A minibinder against Mhun_0078

The binder covers a stretch of beta strands and adjoining loops on the UPF0212 protein Mhun_0078 from Methanospirillum hungatei JF-1. This surface mixes nonpolar side chains with acidic and basic ones, and the 63-residue binder lays its second and third helices across it. All structures and binding outcomes described here come from computation, and none has been measured.

Target sequence: MPDYLVVLESAWTIRDADSVDDAISIAISEAGKRLNPTAKFVEVEAGILSCPYCEEELPCTLIVARTALVGVKMEMKVYKADSEEHARRIALSTIGKALRDIPLEIIEVEEL

Starting binder: FKGLAEEIKGMSKEEKLEVLGFYRDMTFAMMRIVEKSGDRKAAEEVLENARIVIFLTRRAKRQ

Predicted complex (target, then binder):
């Protein structure tokens, strides 16, 4: 059975952010708190992700009146899944349970 | 922008991107207004709209 790398995207609203760097730091800290210890093999990257417009007008990190929207990419290794679809279900269940109220979208599944 | 995903559901990729571009521009204009007012509740609302537009646009481009 192969191992899979599942890549997920979400976006987090961060209150009381004074800068993009501040918002990114808060988002990483919060993700770490929520994922620990339920998802051992999840790596988190926050900040400016690939924007669909390749323009700075709507980047994956926005600040308005000290409130920020921070794009968050998560990569999870799923060991010995029966199939790509099985790996997707495991990743969504594991991370979705940990993050509950945050929308998630799988953007890539790679067989390792 | 609640219901936007359903509104564009049957459109072609190009039509989706055109409609989403309009909502992006509207959201960006609203962000400028909210920044001047400093209204934090309004900021949360406009940023949720931005999130919706960003993710729908990414989804449409992956078609």
């Amino acid at each position: 059975m192969p191992d899979y790398l599942v890549v997920l995207e979400s976006a987090w609203t961060i209150r009381d952010a004074d800068s993009v760097d501040d918002a990114i730091s808060i988002a990483i800290s919060e993700a770490g708190k929520r994922l620990n210890p339920t998802a051992k093999f999840v790596e988190v990257e926050a900040g400016i992700l690939s924007c669909p417009y390749c323009e700075e007008e709507l980047p994956c990190t926005l600040i308005v009146a000290r409130t920020a929207l921070v794009g968050v990419k998560m990569e999870m290794k799923v060991y010995k899944a029966d199939s790509e679809e099985h790996a997707r279900r495991i990743a969504l269940s594991t991370i979705g349970k940990a993050l509950r109220d945050i929308p998630l979208e799988i953007i890539e599944v790679e067989e390792l | 922008f609640k219901g936007l995903a359903e509104e564009i559901k049957g459109m072609s990729k190009e039509e989706k991107l055109e409609v989403l571009g309009f909502y992006r521009d509207m959201t960006f204009a609203m962000m400028r207004i909210v920044e001047k007012s400093g209204d934090r509740k309004a900021a949360e609302e406009v940023l949720e709209n931005a999130r919706i537009v960003i993710f729908l646009t990414r989804r449409a481009k992956r078609q």

Mutations are always in the binder. Each mutant is compared with the reference, the best design up to that point.

1. Arg58 to Leu, in helix 3, replaces a side chain that forms a salt bridge with target Glu9, touches Pro52 and hydrogen-bonds to the Ser50 backbone. The mutant ranks slightly better and becomes the reference. Leucine simply rests against target Ser50, so the arginine's polar contacts may barely repay the cost of shedding water.

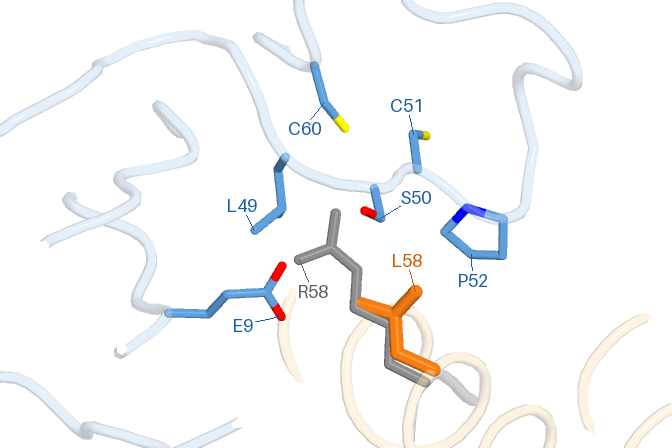
Arg58 to Leu near target Glu9, Ser50 and Pro52, with the old side chain gray, the new one orange and target residues blue. Dashes in these pictures mark polar contacts in a single prediction; the discussion ignores those that don't recur across predictions.

2. Arg40 to Met and Phe55 to Met both alter helix 3. The arginine pairs with target Asp16, close to Arg66, while the phenylalanine lies over target Glu9, Ser10 and Ala11. The pair is predicted to impair binding and is dropped. The model cannot place this mutant reliably, and losing either the salt bridge or the flat ring could be responsible.

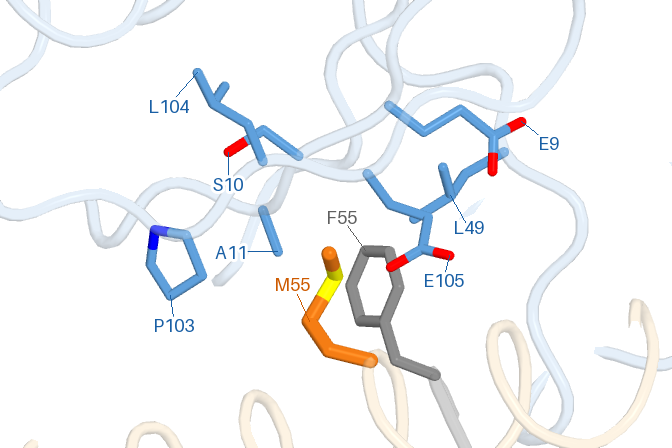
Phe55 to Met beside target Glu9, Ser10 and Ala11.

3. Phe28 to Arg and Ala29 to Glu sit in helix 2, where Phe28 touches target Tyr53 and Ala29 has no lasting contact. The modelled interface improves, and both mutations enter the reference. Arg28 stays against the tyrosine and adds a hydrogen bond to the target's Pro52 backbone, while binder Met31 trades target Leu62 for Tyr53. Arginine's long stem and polar tip plausibly suit this loop, though its effect cannot be separated from that of Glu29.

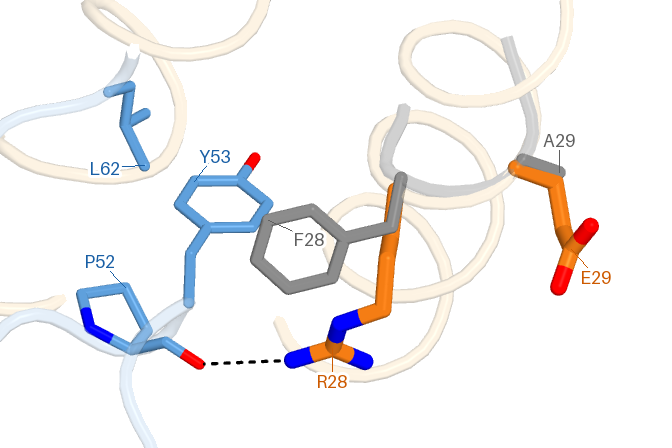
Phe28 to Arg and Ala29 to Glu, with target Pro52, Tyr53 and Leu62.

4. Met26 to Ile in helix 2 and Ile52 to Lys in helix 3 accompany Leu58 to Arg. Of the old residues, only Leu58 consistently touches the target, at Ser50. The ranking hardly moves, so the reference stays. Arg58 regains its bonds to target Glu9 and Ser50, perhaps offset by losses elsewhere, including the hydrogen bond from binder Arg28 to target Pro52.

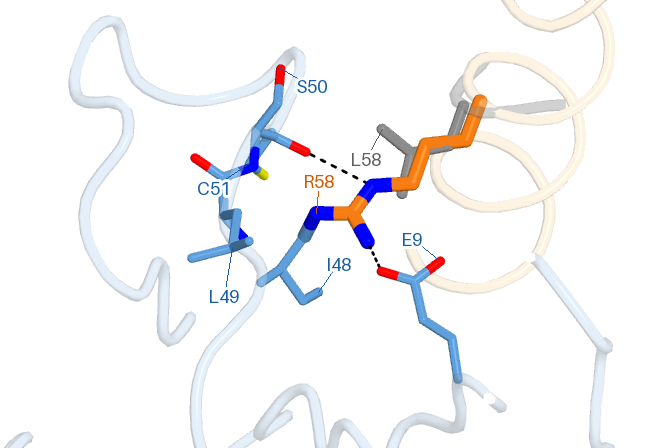
Leu58 to Arg near target Glu9, Ile48 and Ser50.

5. Met31 to Leu, at a helix 2 position touching target Tyr53 and Val64, is combined with Leu58 to Arg beside target Ser50. This mutant probably ranks worse and is set aside. Arg58 pairs with target Glu9, but Leu31 reaches only Tyr53, and binder Glu35 loses its hydrogen bond to target Ala65. The shorter, branched leucine may span this gap less well than methionine.

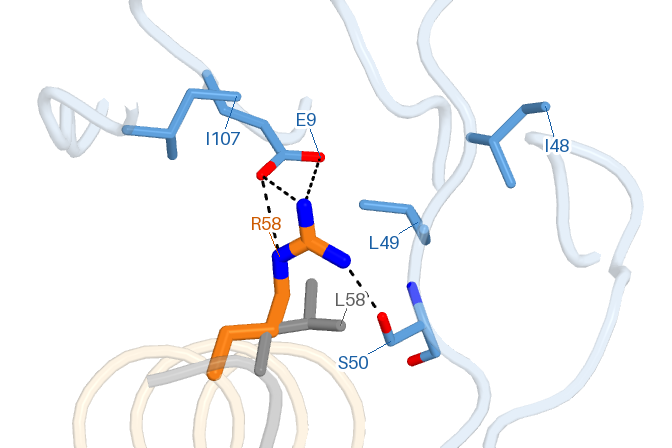
Leu58 to Arg with target Glu9, Leu49 and Ser50.

6. Glu35 to Phe, Arg40 to Tyr and Ile54 to Val involve both contacting helices. Glu35 bonds to the target's Ala65 backbone, Arg40 pairs with target Asp16, and Ile54 nestles among target Ile48, Cys51, Pro52 and Tyr53. By the model, binding is far less likely, and the reference stands. No dependable pose emerges. Removing polar partners while trimming a nonpolar contact may be too much, but the blame cannot be apportioned.

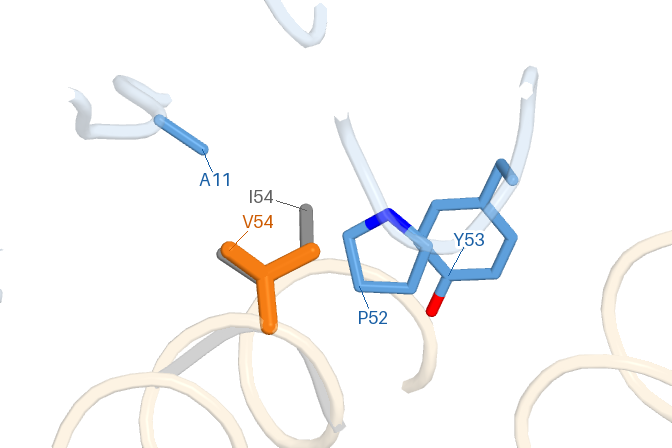
Ile54 to Val near target Ala11, Pro52 and Tyr53, with the old binder laid onto the new pose.

7. Leu58 to Arg, on its own, replaces the leucine lying against target Ser50. Predicted binding is essentially unchanged, and leucine stays. The arginine bridges to target Glu9, touches Ile48 and bonds to the Leu49 backbone. Together with the small effect in mutant 1, this suggests that the position has little preference between these side chains.

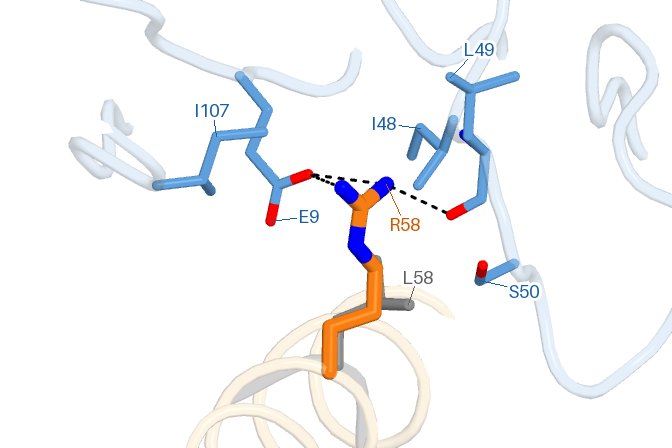
Leu58 to Arg alongside target Glu9, Ile48 and Leu49.

8. Ala42 to Glu puts a charge at a helix 3 position with no persistent target contact. The mutant ranks level with the reference and is not kept. Glu42 also finds no partner, presumably facing solvent, although some contacts rearrange elsewhere.

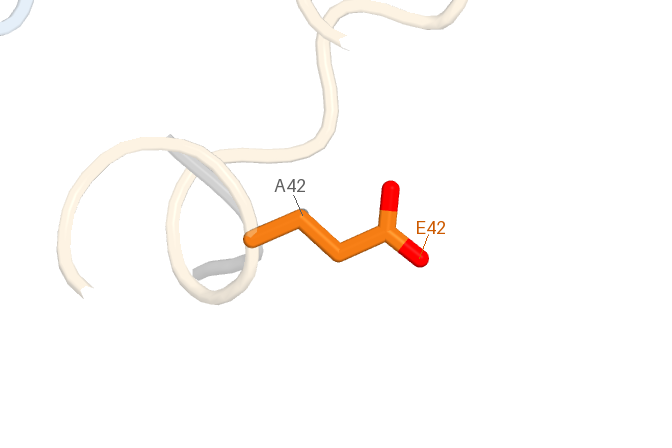
Ala42 to Glu, with no target residue near enough to draw.

9. Ala50 to Phe enlarges a helix 3 residue that sits against target Tyr53. The modelled interface deteriorates sharply, so alanine is retained. The new ring meets target Leu62 instead, and binder Arg24, Thr27 and Arg28 lose contacts with the target's Pro52 and Tyr53. The added bulk likely disturbs how this loop seats against the helices.

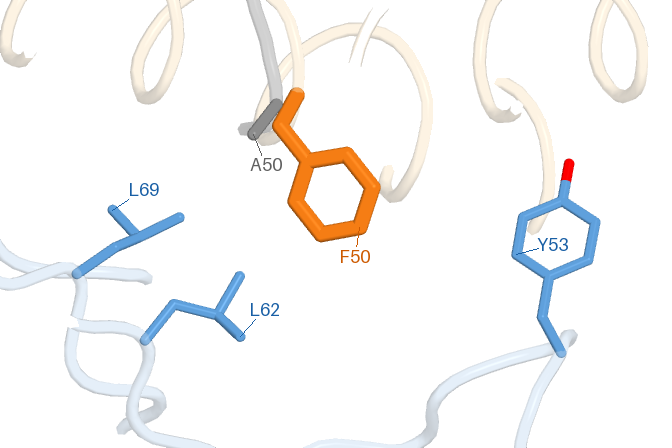
Ala50 to Phe among target Tyr53, Leu62 and Leu69.

10. Arg24 to Trp and Val34 to Met in helix 2 come with Phe55 to Asn. Arg24 touches target Pro52 and Tyr53, Val34 meets target Val64, and Phe55 covers the target strand from Glu9 to Ala11. The combination ranks far worse and is discarded. Its placement is too uncertain to interpret, and disrupted packing at any of these sites could contribute.

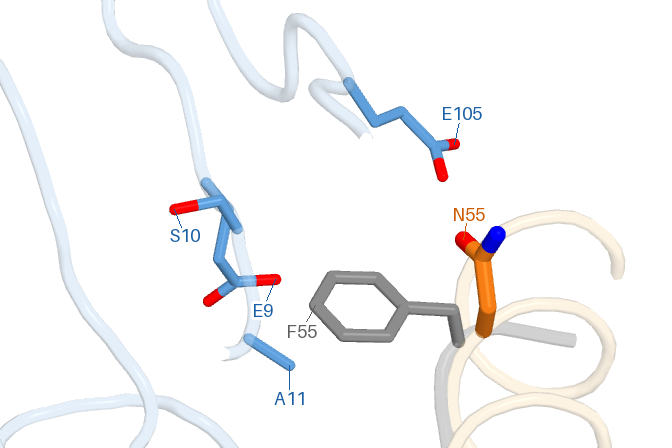
Phe55 to Asn near target Glu9, Ser10, Ala11 and Glu105.

11. Arg40 to Lys changes the partner of target Asp16, and Leu58 to Arg changes the neighbour of target Ser50. The model sees little difference, leaving the reference in place. Lys40 keeps the Asp16 salt bridge, still near the like charge of target Arg66, and Arg58 pairs with target Glu9. Either basic side chain seems adequate at position 40.

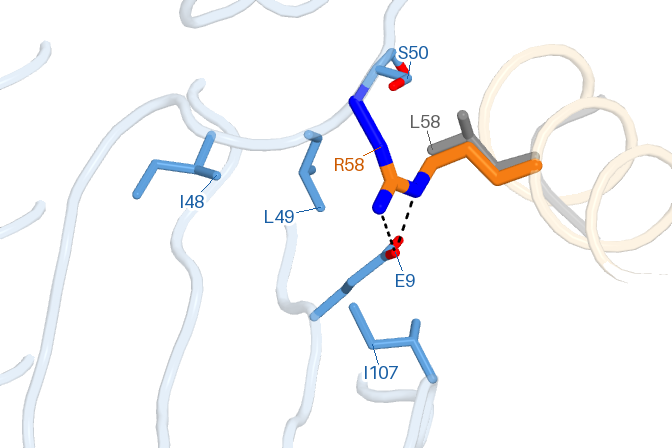
Leu58 to Arg beside target Glu9, Leu49 and Ser50.

12. Arg62 to Val, at the end of helix 3, removes salt bridges to target Glu9 and Glu105 and shortens a side chain resting on Ile107. The mutant ranks about the same and is not carried forward. Valine only grazes target Ile107, and contacts around Tyr53 reshuffle. Salt bridges at an exposed helix end may be worth little.

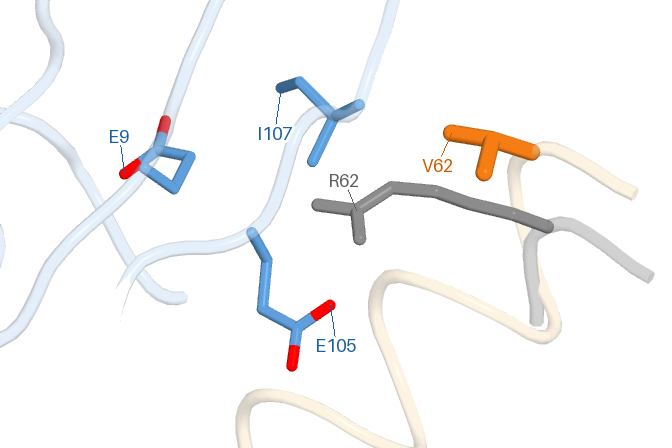
Arg62 to Val with target Glu9, Glu105 and Ile107.

13. Ile54 to Tyr puts an aromatic ring where isoleucine meets target Ile48, Cys51, Pro52 and Tyr53. The mutation is predicted to impair binding, and isoleucine stays. Tyr54 hydrogen-bonds to target Glu9 and touches Cys51 and Cys60, but the binder shifts, and its Arg28 loses the bond to target Pro52. Tyrosine appears too large for the previous fit.

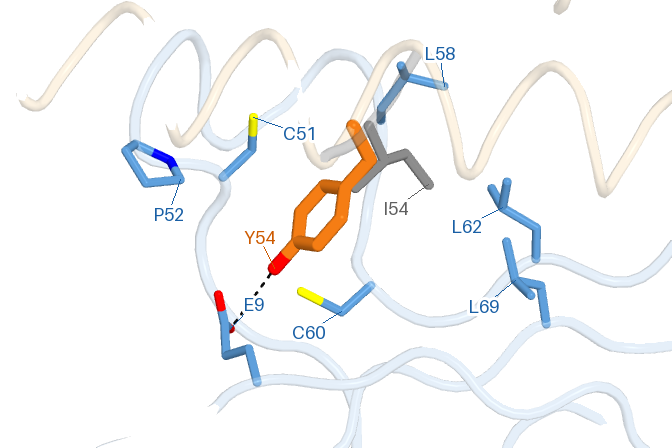
Ile54 to Tyr near target Glu9, Cys51, Pro52 and Cys60.

14. Phe55 to Gln exchanges the ring over target Glu9, Ser10 and Ala11 for an amide. The modelled interface probably deteriorates, and the reference holds. Gln55 hydrogen-bonds to target Glu105 but no longer covers the strand, suggesting that a polar bond does not make up for broad packing here.

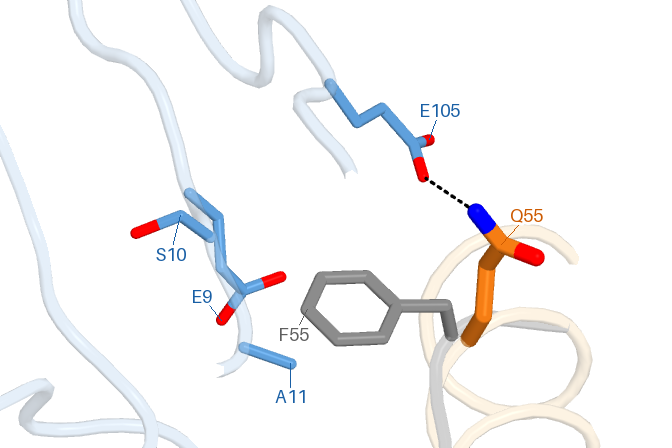
Phe55 to Gln beside target Glu9, Ser10, Ala11 and Glu105.

15. Phe1 to Met joins Arg40 to Lys and Leu58 to Arg. Phe1, in the terminal loop, has no regular target contact, whereas Arg40 pairs with target Asp16 and Leu58 touches target Ser50. This mutant ranks far better and becomes the reference. Lys40 and Arg58 form salt bridges with target Asp16 and Glu9, respectively, and Met1 stays off the interface. Only Met1 distinguishes this sequence from the neutral mutant 11, so the contacts do not explain the gain.

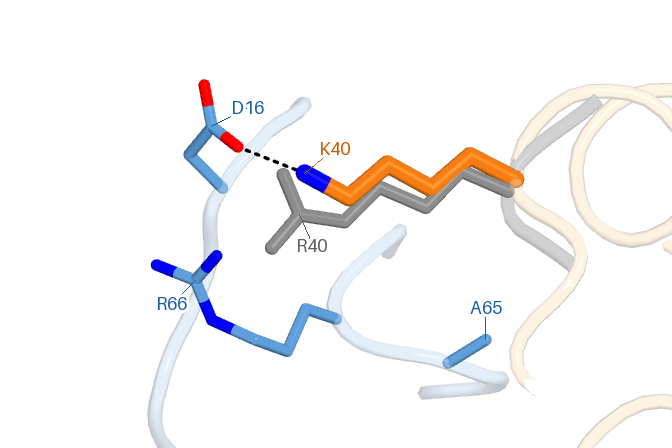
Arg40 to Lys near target Asp16, Ala65 and Arg66.

Mutant 15 is the best design overall and ranks far better than the start. It carries Phe1 to Met, Phe28 to Arg, Ala29 to Glu and Arg40 to Lys, with position 58 back at its original arginine.

Final binder: MKGLAEEIKGMSKEEKLEVLGFYRDMTREMMRIVEKSGDKKAAEEVLENARIVIFLTRRAKRQ

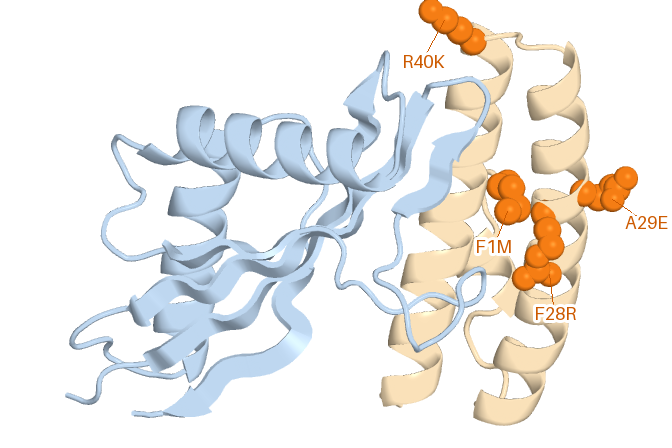
The final complex, with the target pale blue, the binder pale orange and side chains that differ from the start as orange spheres.

The predictions favor a close fit around the target's Pro52 and Tyr53, with a small residue at binder position 50 and isoleucine at 54. Aromatic replacements at these two positions are best avoided. Arg28, introduced together with Glu29, offers this loop both packing and a backbone hydrogen bond. Methionine is probably preferable at 31, bridging target Tyr53 and Val64, as is phenylalanine at 55, over target Ser10 and Ala11. Binder Val34, Leu47 and Arg51 also cover the strands, though none is tested alone.

Around this core, the favored designs keep binder Glu35 by the target's Ala65 backbone and a basic residue at 40 opposite target Asp16, although the evidence comes from combined mutations. The salt bridges from binder positions 58 and 62 look dispensable, and Met1 is favored alongside Lys40 and Arg58 for no evident structural reason. Overall, the model favors preserving snug nonpolar packing over trading it for an extra polar contact.